# Side-chain swaps in an antibody Fv against a Moranbacteria endonuclease

The target was an endonuclease from Candidatus Moranbacteria.

Target sequence: MITVYALYDRISEQIYVGMTNDLERRISEHKRGQSFYTKRFKDFHLIYSEEFANYVDGRKKEKSLKNASGKEFLRGLIKQAGVV

Starting Fv, numbered sequentially along each chain: VH: QVQLQQSDAELVKPGASVKISCKASGYVFIFYMMHWVKQKPEQGLEWIGYILPANGNTKYNEKFKGKATLTADKSSSTAYMQLNSLTSEDSAVYFCKMFLSKYWGQGTTLTVSS VL: DIVMTQSQKFMSTSLGNRVSVTCKASQNVGSRVAWFQQKPGQSPKTLIYSASNRYSGVPDRFTGSGSGTDFTLTINNVQSEDLAEYFCQQSNYSPRTFGGGTKLEIK

Modelled complex:
Amino acid sequence: MITVYALYDRISEQIYVGMTNDLERRISEHKRGQSFYTKRFKDFHLIYSEEFANYVDGRKKEKSLKNASGKEFLRGLIKQAGVV
Amino acid sequence: QVQLQQSDAELVKPGASVKISCKASGYVFIFYMMHWVKQKPEQGLEWIGYILPANGNTKYNEKFKGKATLTADKSSSTAYMQLNSLTSEDSAVYFCKMFLSKYWGQGTTLTVSS
Amino acid sequence: DIVMTQSQKFMSTSLGNRVSVTCKASQNVGSRVAWFQQKPGQSPKTLIYSASNRYSGVPDRFTGSGSGTDFTLTINNVQSEDLAEYFCQQSNYSPRTFGGGTKLEIK
């Protein structure tokens, strides 16, 4: 199983999109500052999570969330969640 | 210190519905999945599904689609599970569980009795 | 659905001993196995995630190991408060599935 997820840092207002075979381990690594891109995130939260049976479908979704329209979609979710 | 406080035990008749609550405190509710688990005496544990309160996304065990409906109220930091069309097979203890946490709710006992 | 088999339903041991609870998956689940402890009359508590990672506050005498299909929860220096039922769970495939449990008794 592959999980595609997104983190939002309330301080930098940046979004990270990732893909993992183990969401629990990966989020723990992010919290410990063990990820290059997110090590500077000071107040980040999980705003998106979707599970896929295989790598190919997960990779398609990850790519779609990393492009401009995908980031706009994620910004919409942040507004709906009331995160500021 | 994370706390998950579930609603009180329910005694209901077959065919009824029940809504079990799980009130969260000690963390930012909307950013963590809430899982629900069924435990029957002598039969073990079954995963029902989860909800991500930030956006309302749910995932269900196919066995529980149509039986269980997961919702969340962001303003009260409370997750809900509604169980419909109750039968004696639904008699169990139900737990909520926070994603990536050692903490579970205290459990809600549901008894379906004619 | 993935079947998680805990072949020993009951185990007995003495204080201070080392005990191993085993769990076998019907398919390769990678390292996506968690271990839970349920003491009599209580709700479960998660001990281990991702096969080997302890949650904060879980004593280091609890260790998880394994990957693929074979997983082990090892309890070193067993204490009286370890009297409980232990469950494994895989989360690599939907639906997430639990083992049948292993009841640990202290002689």
């Amino acid at each position: 199983m592959i999980t595609v997820y997104a983190l939002y840092d309330r301080i930098s207002e940046q979004i990270y999109v990732g893909m993992t075979n183990d969401l629990e381990r990966r989020i723990s690594e992010h919290k410990r500052g063990q990820s290059f891109y997110t090590k500077r995130f000071k107040d980040f939260h999980l705003i998106y999570s979707e599970e896929f049976a295989n790598y190919v479908d997960g990779r398609k979704k990850e790519k779609s969330l990393k492009n401009a329209s995908g980031k706009e979609f994620l910004r919409g979710l942040i507004k709906q969640a009331g995160v500021v | 210190q994370v706390q998950l406080q579930q609603s009180d035990a329910e005694l209901v008749k077959p065919g009824a519905s029940v809504k079990i609550s799980c009130k969260a405190s000690g963390y930012v509710f909307i950013f963590y999945m809430m899982h629900w688990v069924k435990q029957k005496p002598e039969q073990g544990l079954e995963w029902i599904g989860y909800i991500l309160p930030a956006n309302g996304n749910t995932k269900y065990n196919e066995k529980f689609k149509g039986k269980a409906t997961l919702t969340a109220d962001k303003s009260s930091s409370t997750a809900y599970m509604q169980l419909n069309s109750l039968t004696s097979e639904d008699s169990a203890v139900y737990f909520c569980k926070m994603f990536l946490s050692k903490y579970w709710g205290q459990g809600t006992t549901l008894t379906v009795s004619s | 659905d993935i079947v998680m088999t805990q072949s020993q339903k009951f185990m007995s041991t003495s204080l201070g001993n080392r005990v191993s609870v085993t769990c076998k998956a019907s398919q390769n689940v990678g390292s996506r196995v968690a271990w839970f402890q349920q003491k009599p009359g209580q709700s479960p508590k998660t001990l281990i995630y991702s096969a080997s990672n302890r949650y904060s506050g879980v004593p280091d005498r609890f260790t998880g190991s394994g990957s693929g299909t074979d997983f082990t929860l090892t309890i070193n220096n067993v204490q009286s408060e370890d009297l409980a039922e232990y469950f494994c769970q895989q989360s690599n495939y939907s639906p997430r599935t639990f083992g049948g449990g292993t009841k640990l008794e202290i002689k």

All structures and binding outcomes here were predicted by computation, and none came from an assay.

## Trial 1: heavy L100T

With heavy L100T applied, binding was predicted to stay flat. In CDR-H3, the leucine had rested against E24 and I27 of a target helix, whereas threonine only grazed E24. That packing apparently contributed little. The starting design remained the template, the best design so far and the basis for the next swap.

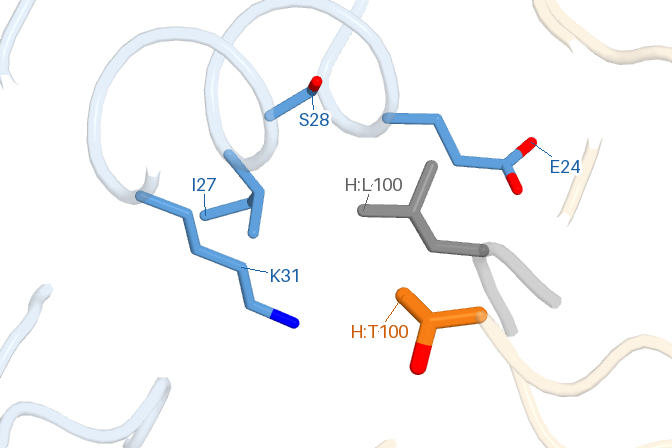
Heavy L100T near target E24 and I27, with the old side chain gray, the new one orange and target residues blue. Dashes in these pictures mark polar contacts in a single prediction; the text follows the consensus of the predictions, so the two can differ.

## Trial 2: light R96Y

Light R96Y gave a far poorer predicted binder than the template. The CDR-L3 arginine had formed a salt bridge with target E51, and the variant could not be placed reliably. Tyrosine is uncharged, so the missing charge pair was a plausible cause.

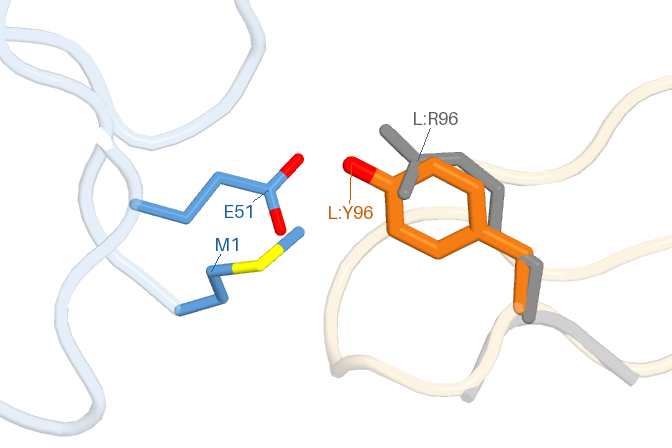
Light R96Y laid onto the earlier pose, beside target M1 and E51.

## Trial 3: heavy N55D

After heavy N55D, affinity was expected to increase. The CDR-H2 asparagine had touched target L77. Aspartate kept that contact, reached target Y48 and hydrogen-bonded to the backbone of target S49. Nearby, heavy L52 gained target L46 and heavy A54 gained target I47. A carboxylate is a good acceptor for a backbone amide and may have seated the loop more closely along this strand. The swap entered the template.

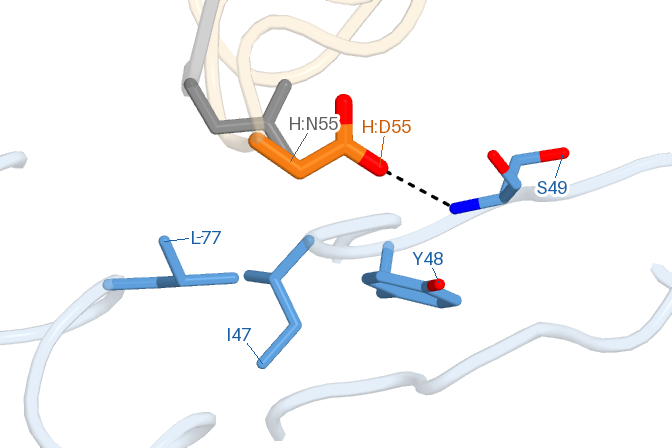
Heavy N55D with target I47, Y48, S49 and L77.

## Trial 4: heavy A54G

When heavy A54G was applied, predicted binding went down. The alanine methyl in CDR-H2 had leaned on target I47, while glycine merely brushed target L77. Lost nonpolar contact or a more flexible loop could have accounted for the decline.

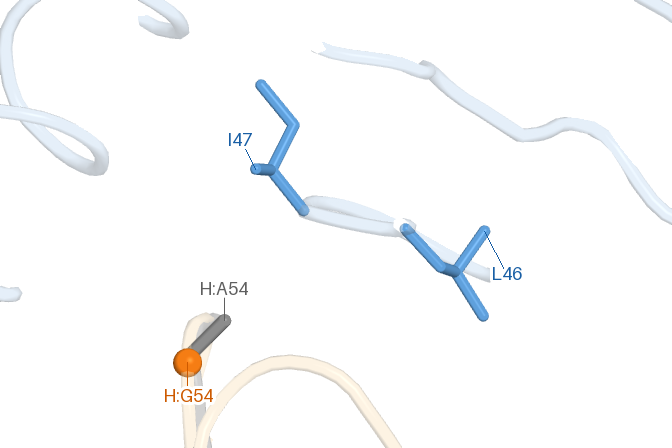
Heavy A54G beside target L46 and I47.

## Trial 5: heavy L52S and F99G

Heavy L52S with heavy F99G made a far poorer binder in the prediction. The CDR-H2 leucine had covered target L46, Y48 and S49, and the CDR-H3 phenylalanine had met target L23 and E24. No dependable binding arrangement emerged. Stripping bulk from both loops probably removed too much packing, though neither swap could be blamed alone.

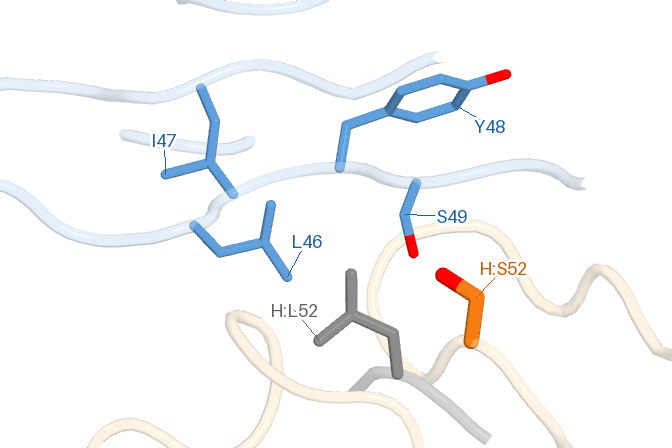
Heavy L52S with target L46, I47, Y48 and S49.

## Trial 6: light Y55R

With light Y55R, affinity was expected to stay put. The CDR-L2 tyrosine had made no lasting contact, whereas arginine formed a salt bridge with target E24. The pose shifted: heavy F31 traded target H45 for L77, and heavy Y32 replaced heavy L52 against target L46. Gains and losses may have cancelled, and the template was unchanged.

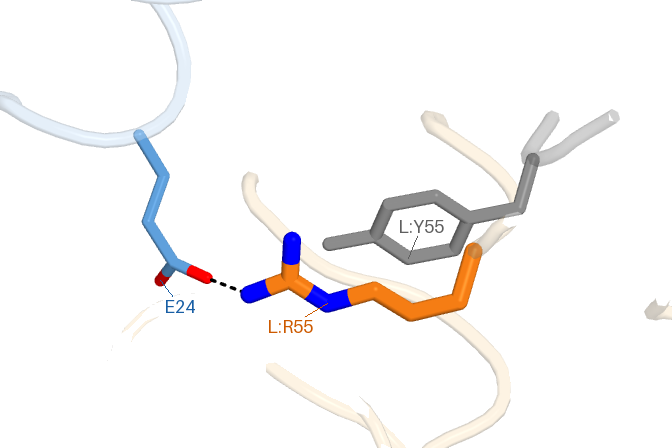
Light Y55R beside target E24.

## Trial 7: heavy Y50D and A54Y

Applying heavy Y50D and heavy A54Y sent predicted binding sharply down. In CDR-H2, heavy Y50 had lain against target E51 and hydrogen-bonded to it, while heavy A54 had touched target I47. The variant's placement was uncertain. Aspartate may have repelled the glutamate, or the new tyrosine may have crowded the interface, but the trial did not separate these effects.

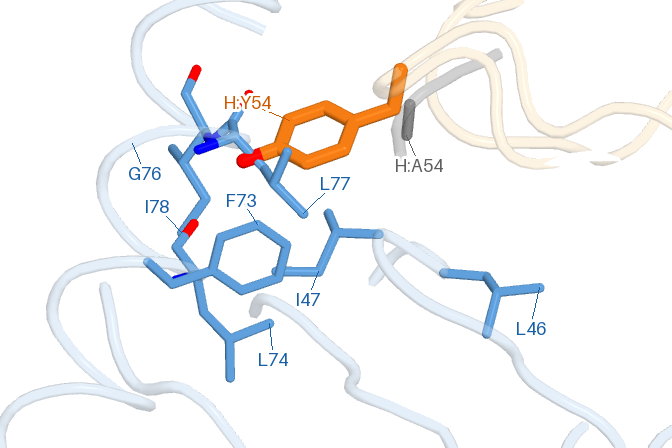
Heavy A54Y laid onto the earlier pose, near target I47, F73 and L77.

## Trial 8: heavy F31G

Heavy F31G yielded a better predicted binder than the template. The CDR-H1 ring had pressed against target H45 and I47, whereas glycine only skimmed target H45 and L46. That loss did not itself explain the gain. However, heavy V28 now reached target H45 and heavy M33 reached target L23, suggesting that the loop had resettled. The swap was carried forward.

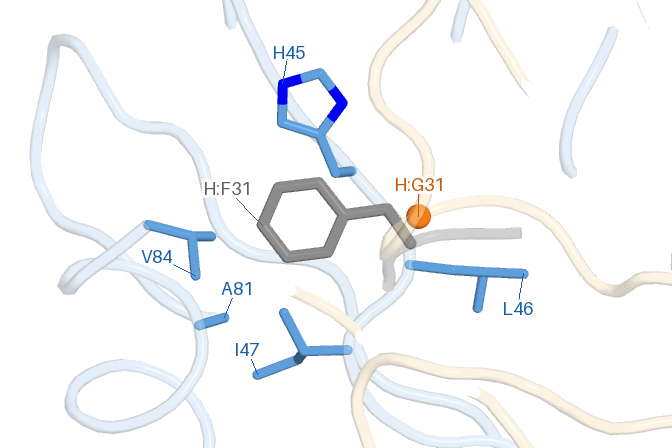
Heavy F31G with target H45, L46, I47 and A81.

## Trial 9: heavy G31F and F99Q

Following heavy G31F and heavy F99Q, computed affinity increased. In a shifted pose, the restored phenylalanine replaced glycine's faint contacts with packing among target L46, I47, L77 and A81. Heavy position 99 exchanged its contacts with target L23 and E24 for a hydrogen bond to target S49. Heavy Y32 lost a hydrogen bond to target K31 and settled against target L46, while heavy M33 moved from target L23 to S49 and E50.

Both swaps entered the template. Because it differed from the trial 3 design only by heavy F99Q, the advance over that design belonged to glutamine, which perhaps allowed the ring a more hydrophobic seat.

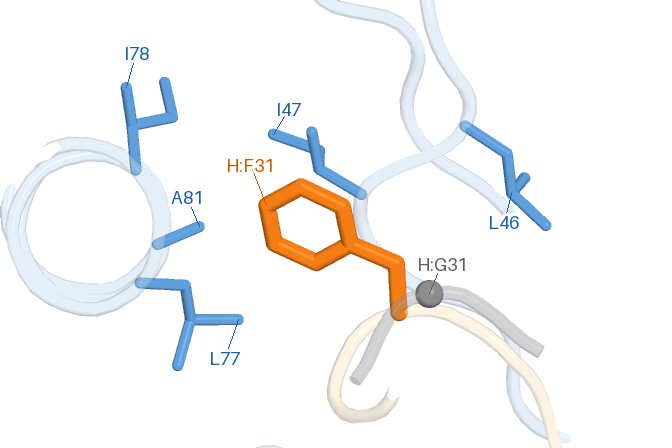
Heavy G31F with target L46, I47, L77 and A81, the old binder laid onto the new pose.

## Trial 10: heavy L100I and light R96V

Once heavy L100I and light R96V were applied, modelled binding fell steeply. The leucine had contacted target L23 and E24, and the arginine had paired with target E51. The variant found no convincing pose. Trial 2 made the lost arginine the likelier cause, although a cost from isoleucine could not be excluded.

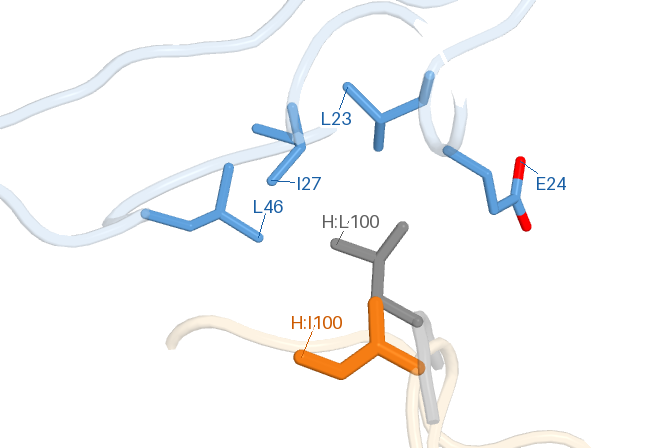
Heavy L100I laid onto the earlier pose, near target L23, E24 and I27.

## Trial 11: light Y49Q

Light Y49Q produced a far poorer predicted binder. Both the framework tyrosine and its replacement lay against target E24. Light S50 gained a hydrogen bond to the backbone of target R25, and heavy D55 lost its contact with target F73. These modest changes did not explain so large a drop.

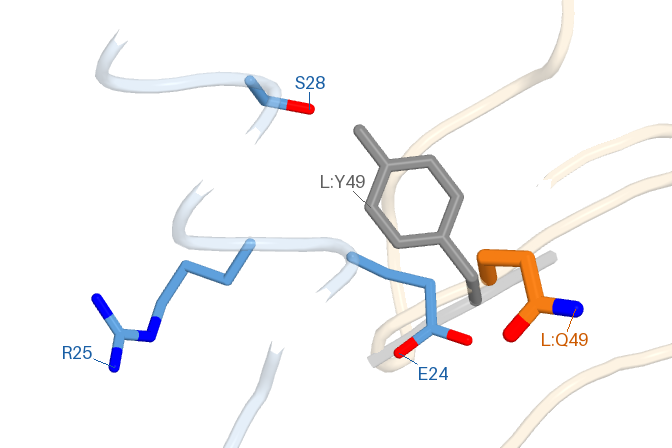
Light Y49Q beside target E24, R25 and S28.

## Trial 12: heavy L52Q and light Y55R

With heavy L52Q and light Y55R together, predicted affinity held about level. Glutamine retained the leucine's contact with target Y48 and added a hydrogen bond to the backbone of target S49. Arginine turned a glancing contact with target E24 into a salt bridge. Among other changes, heavy N57 lost its hydrogen bond to target E50. The new polar bonds may only have repaid such losses and the cost of shedding water. Neither swap was kept.

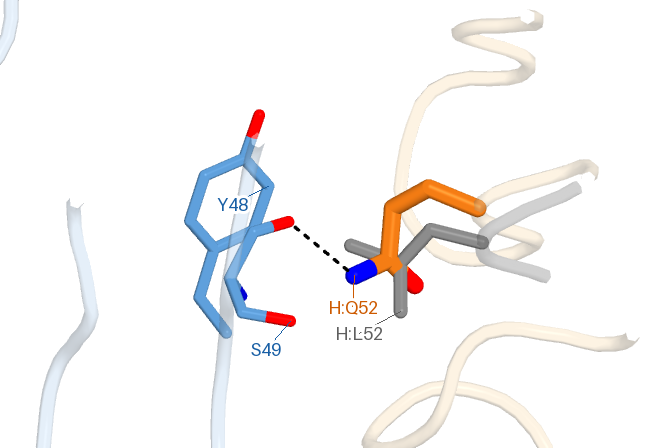
Heavy L52Q with target Y48 and S49.

## Trial 13: heavy Y32D

When heavy Y32D was introduced, computed binding went far down. The CDR-H1 tyrosine had rested on target L46, but aspartate held no stable contact. Heavy F31 also lost target L77, and heavy M33 lost target S49 and E50. A short, charged group facing leucine probably unsettled the loop, despite some new contacts elsewhere.

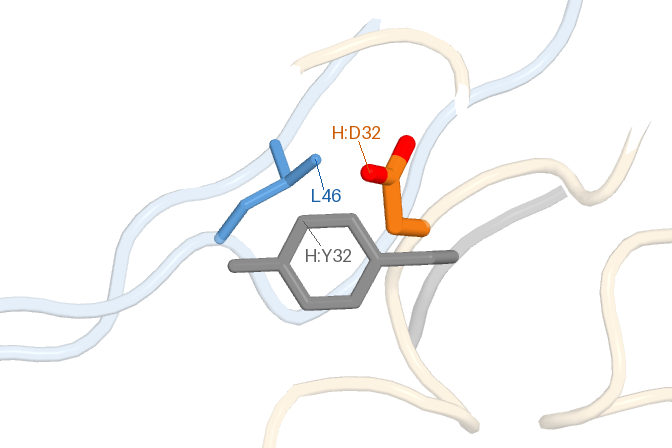
Heavy Y32D beside target L46.

## Trial 14: light R96K

Light R96K was modelled as a far poorer binder than the template. Arginine had bridged to target E51, and lysine gave no trustworthy pose despite keeping the charge. Alongside the tyrosine and valine variants, this suggested a need for arginine's reach or its flat, hydrogen-bonding guanidinium group.

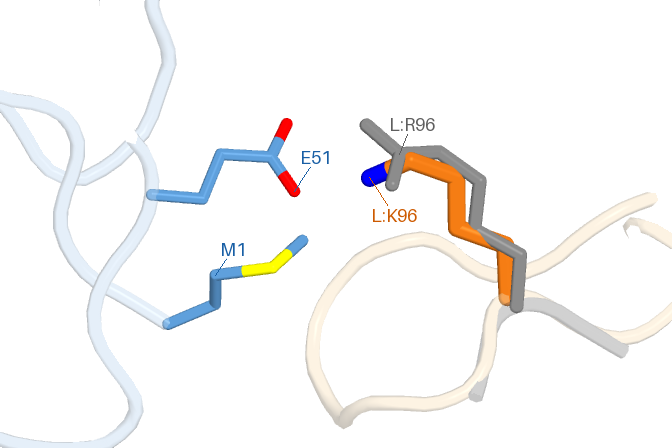
Light R96K laid onto the earlier pose, near target M1 and E51.

## Trial 15: heavy M33Q

After heavy M33Q, affinity was expected to remain much the same. The CDR-H1 methionine had stretched along target S49, E50 and E51. Glutamine instead hydrogen-bonded to the backbone and side chain of target S49, while heavy N57 lost its bond to target E50. Polar bonding apparently stood in for packing, and the template kept methionine.

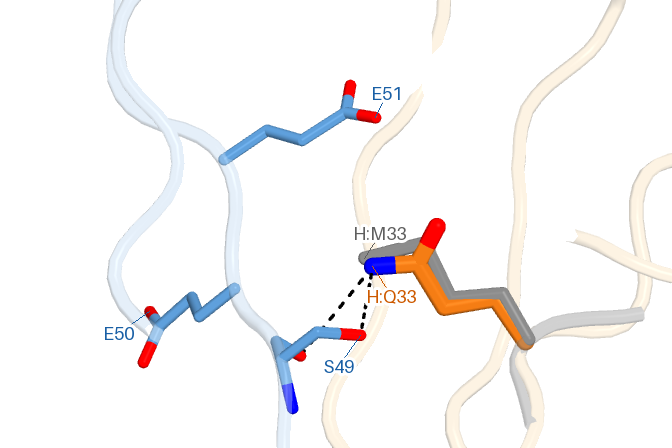
Heavy M33Q with target S49, E50 and E51.

## Trial 16: heavy Q99D

With heavy Q99D applied, predicted binding dropped greatly. Glutamine had hydrogen-bonded to target S49, whereas aspartate found no consistent partner. It was probably too short, and its charge may have been unwelcome on this acidic face of the target.

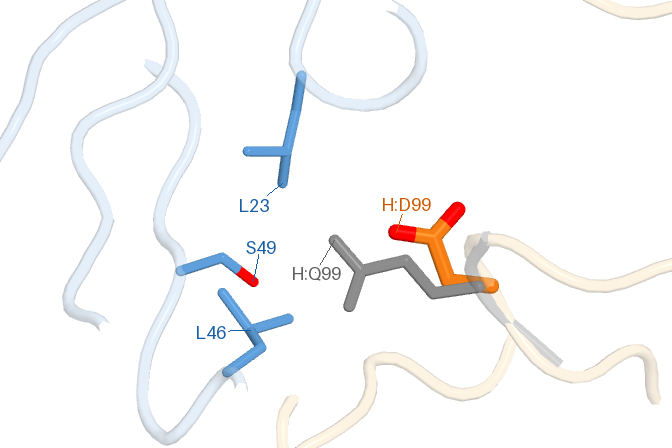
Heavy Q99D near target L23, L46 and S49.

## Trial 17: heavy Q99L

Heavy Q99L left a far poorer predicted binder than the template. Leucine gave up the hydrogen bond to target S49 and leaned on target E24, as the original phenylalanine had. Despite some gains nearby, heavy F31 lost target L77 and heavy Y32 lost target L46. Glutamine's bond therefore seemed to support the fit of CDR-H1 as well.

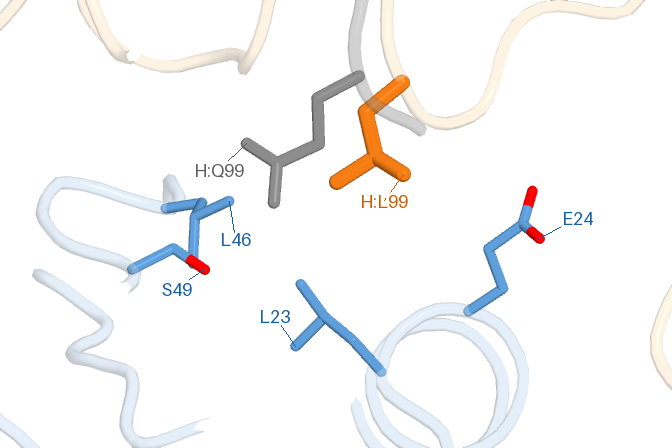
Heavy Q99L with target L23, E24, L46 and S49.

## The final design and what the target favored

The best design was the template from trial 9, carrying heavy N55D and F99Q. It was predicted to bind far better than the start, with a confidently modelled interface.

Final Fv: VH: QVQLQQSDAELVKPGASVKISCKASGYVFIFYMMHWVKQKPEQGLEWIGYILPADGNTKYNEKFKGKATLTADKSSSTAYMQLNSLTSEDSAVYFCKMQLSKYWGQGTTLTVSS VL: DIVMTQSQKFMSTSLGNRVSVTCKASQNVGSRVAWFQQKPGQSPKTLIYSASNRYSGVPDRFTGSGSGTDFTLTINNVQSEDLAEYFCQQSNYSPRTFGGGTKLEIK

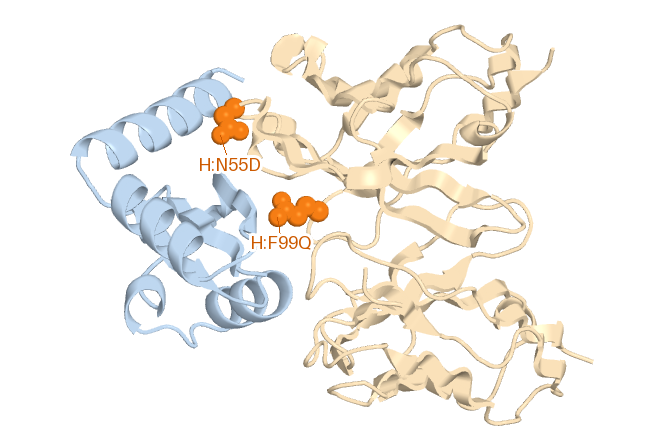
The final complex, with the target pale blue, the binder pale orange and the side chains from heavy N55D and F99Q as orange spheres.

The predictions favored arginine at light 96, paired with target E51, and a long, neutral hydrogen-bonding side chain, glutamine, at heavy 99 opposite target S49. They also favored tyrosines at heavy 32 and light 49, against target L46 and E24 respectively. In CDR-H2, alanine outperformed glycine at heavy 54 and aspartate outperformed asparagine at heavy 55, although that aspartate ended up against target F73 without its earlier backbone bond. Heavy F31 occupied the hydrophobic patch around target I47 and L77, but glycine had done better while heavy 99 was phenylalanine. Light R32 and heavy K59 formed further salt bridges, whose value went untested.

Threonine at heavy 100, glutamine at heavy 33, and arginine at light 55, alone or with glutamine at heavy 52, were tolerated without predicted gain. The changes to avoid were replacing light R96, even with lysine, removing the rings of heavy Y32 or light Y49, and putting aspartate or leucine at heavy 99. Shrinking heavy 52 and 99 together was also disfavored, as was combining an acid at heavy 50 with bulk at heavy 54.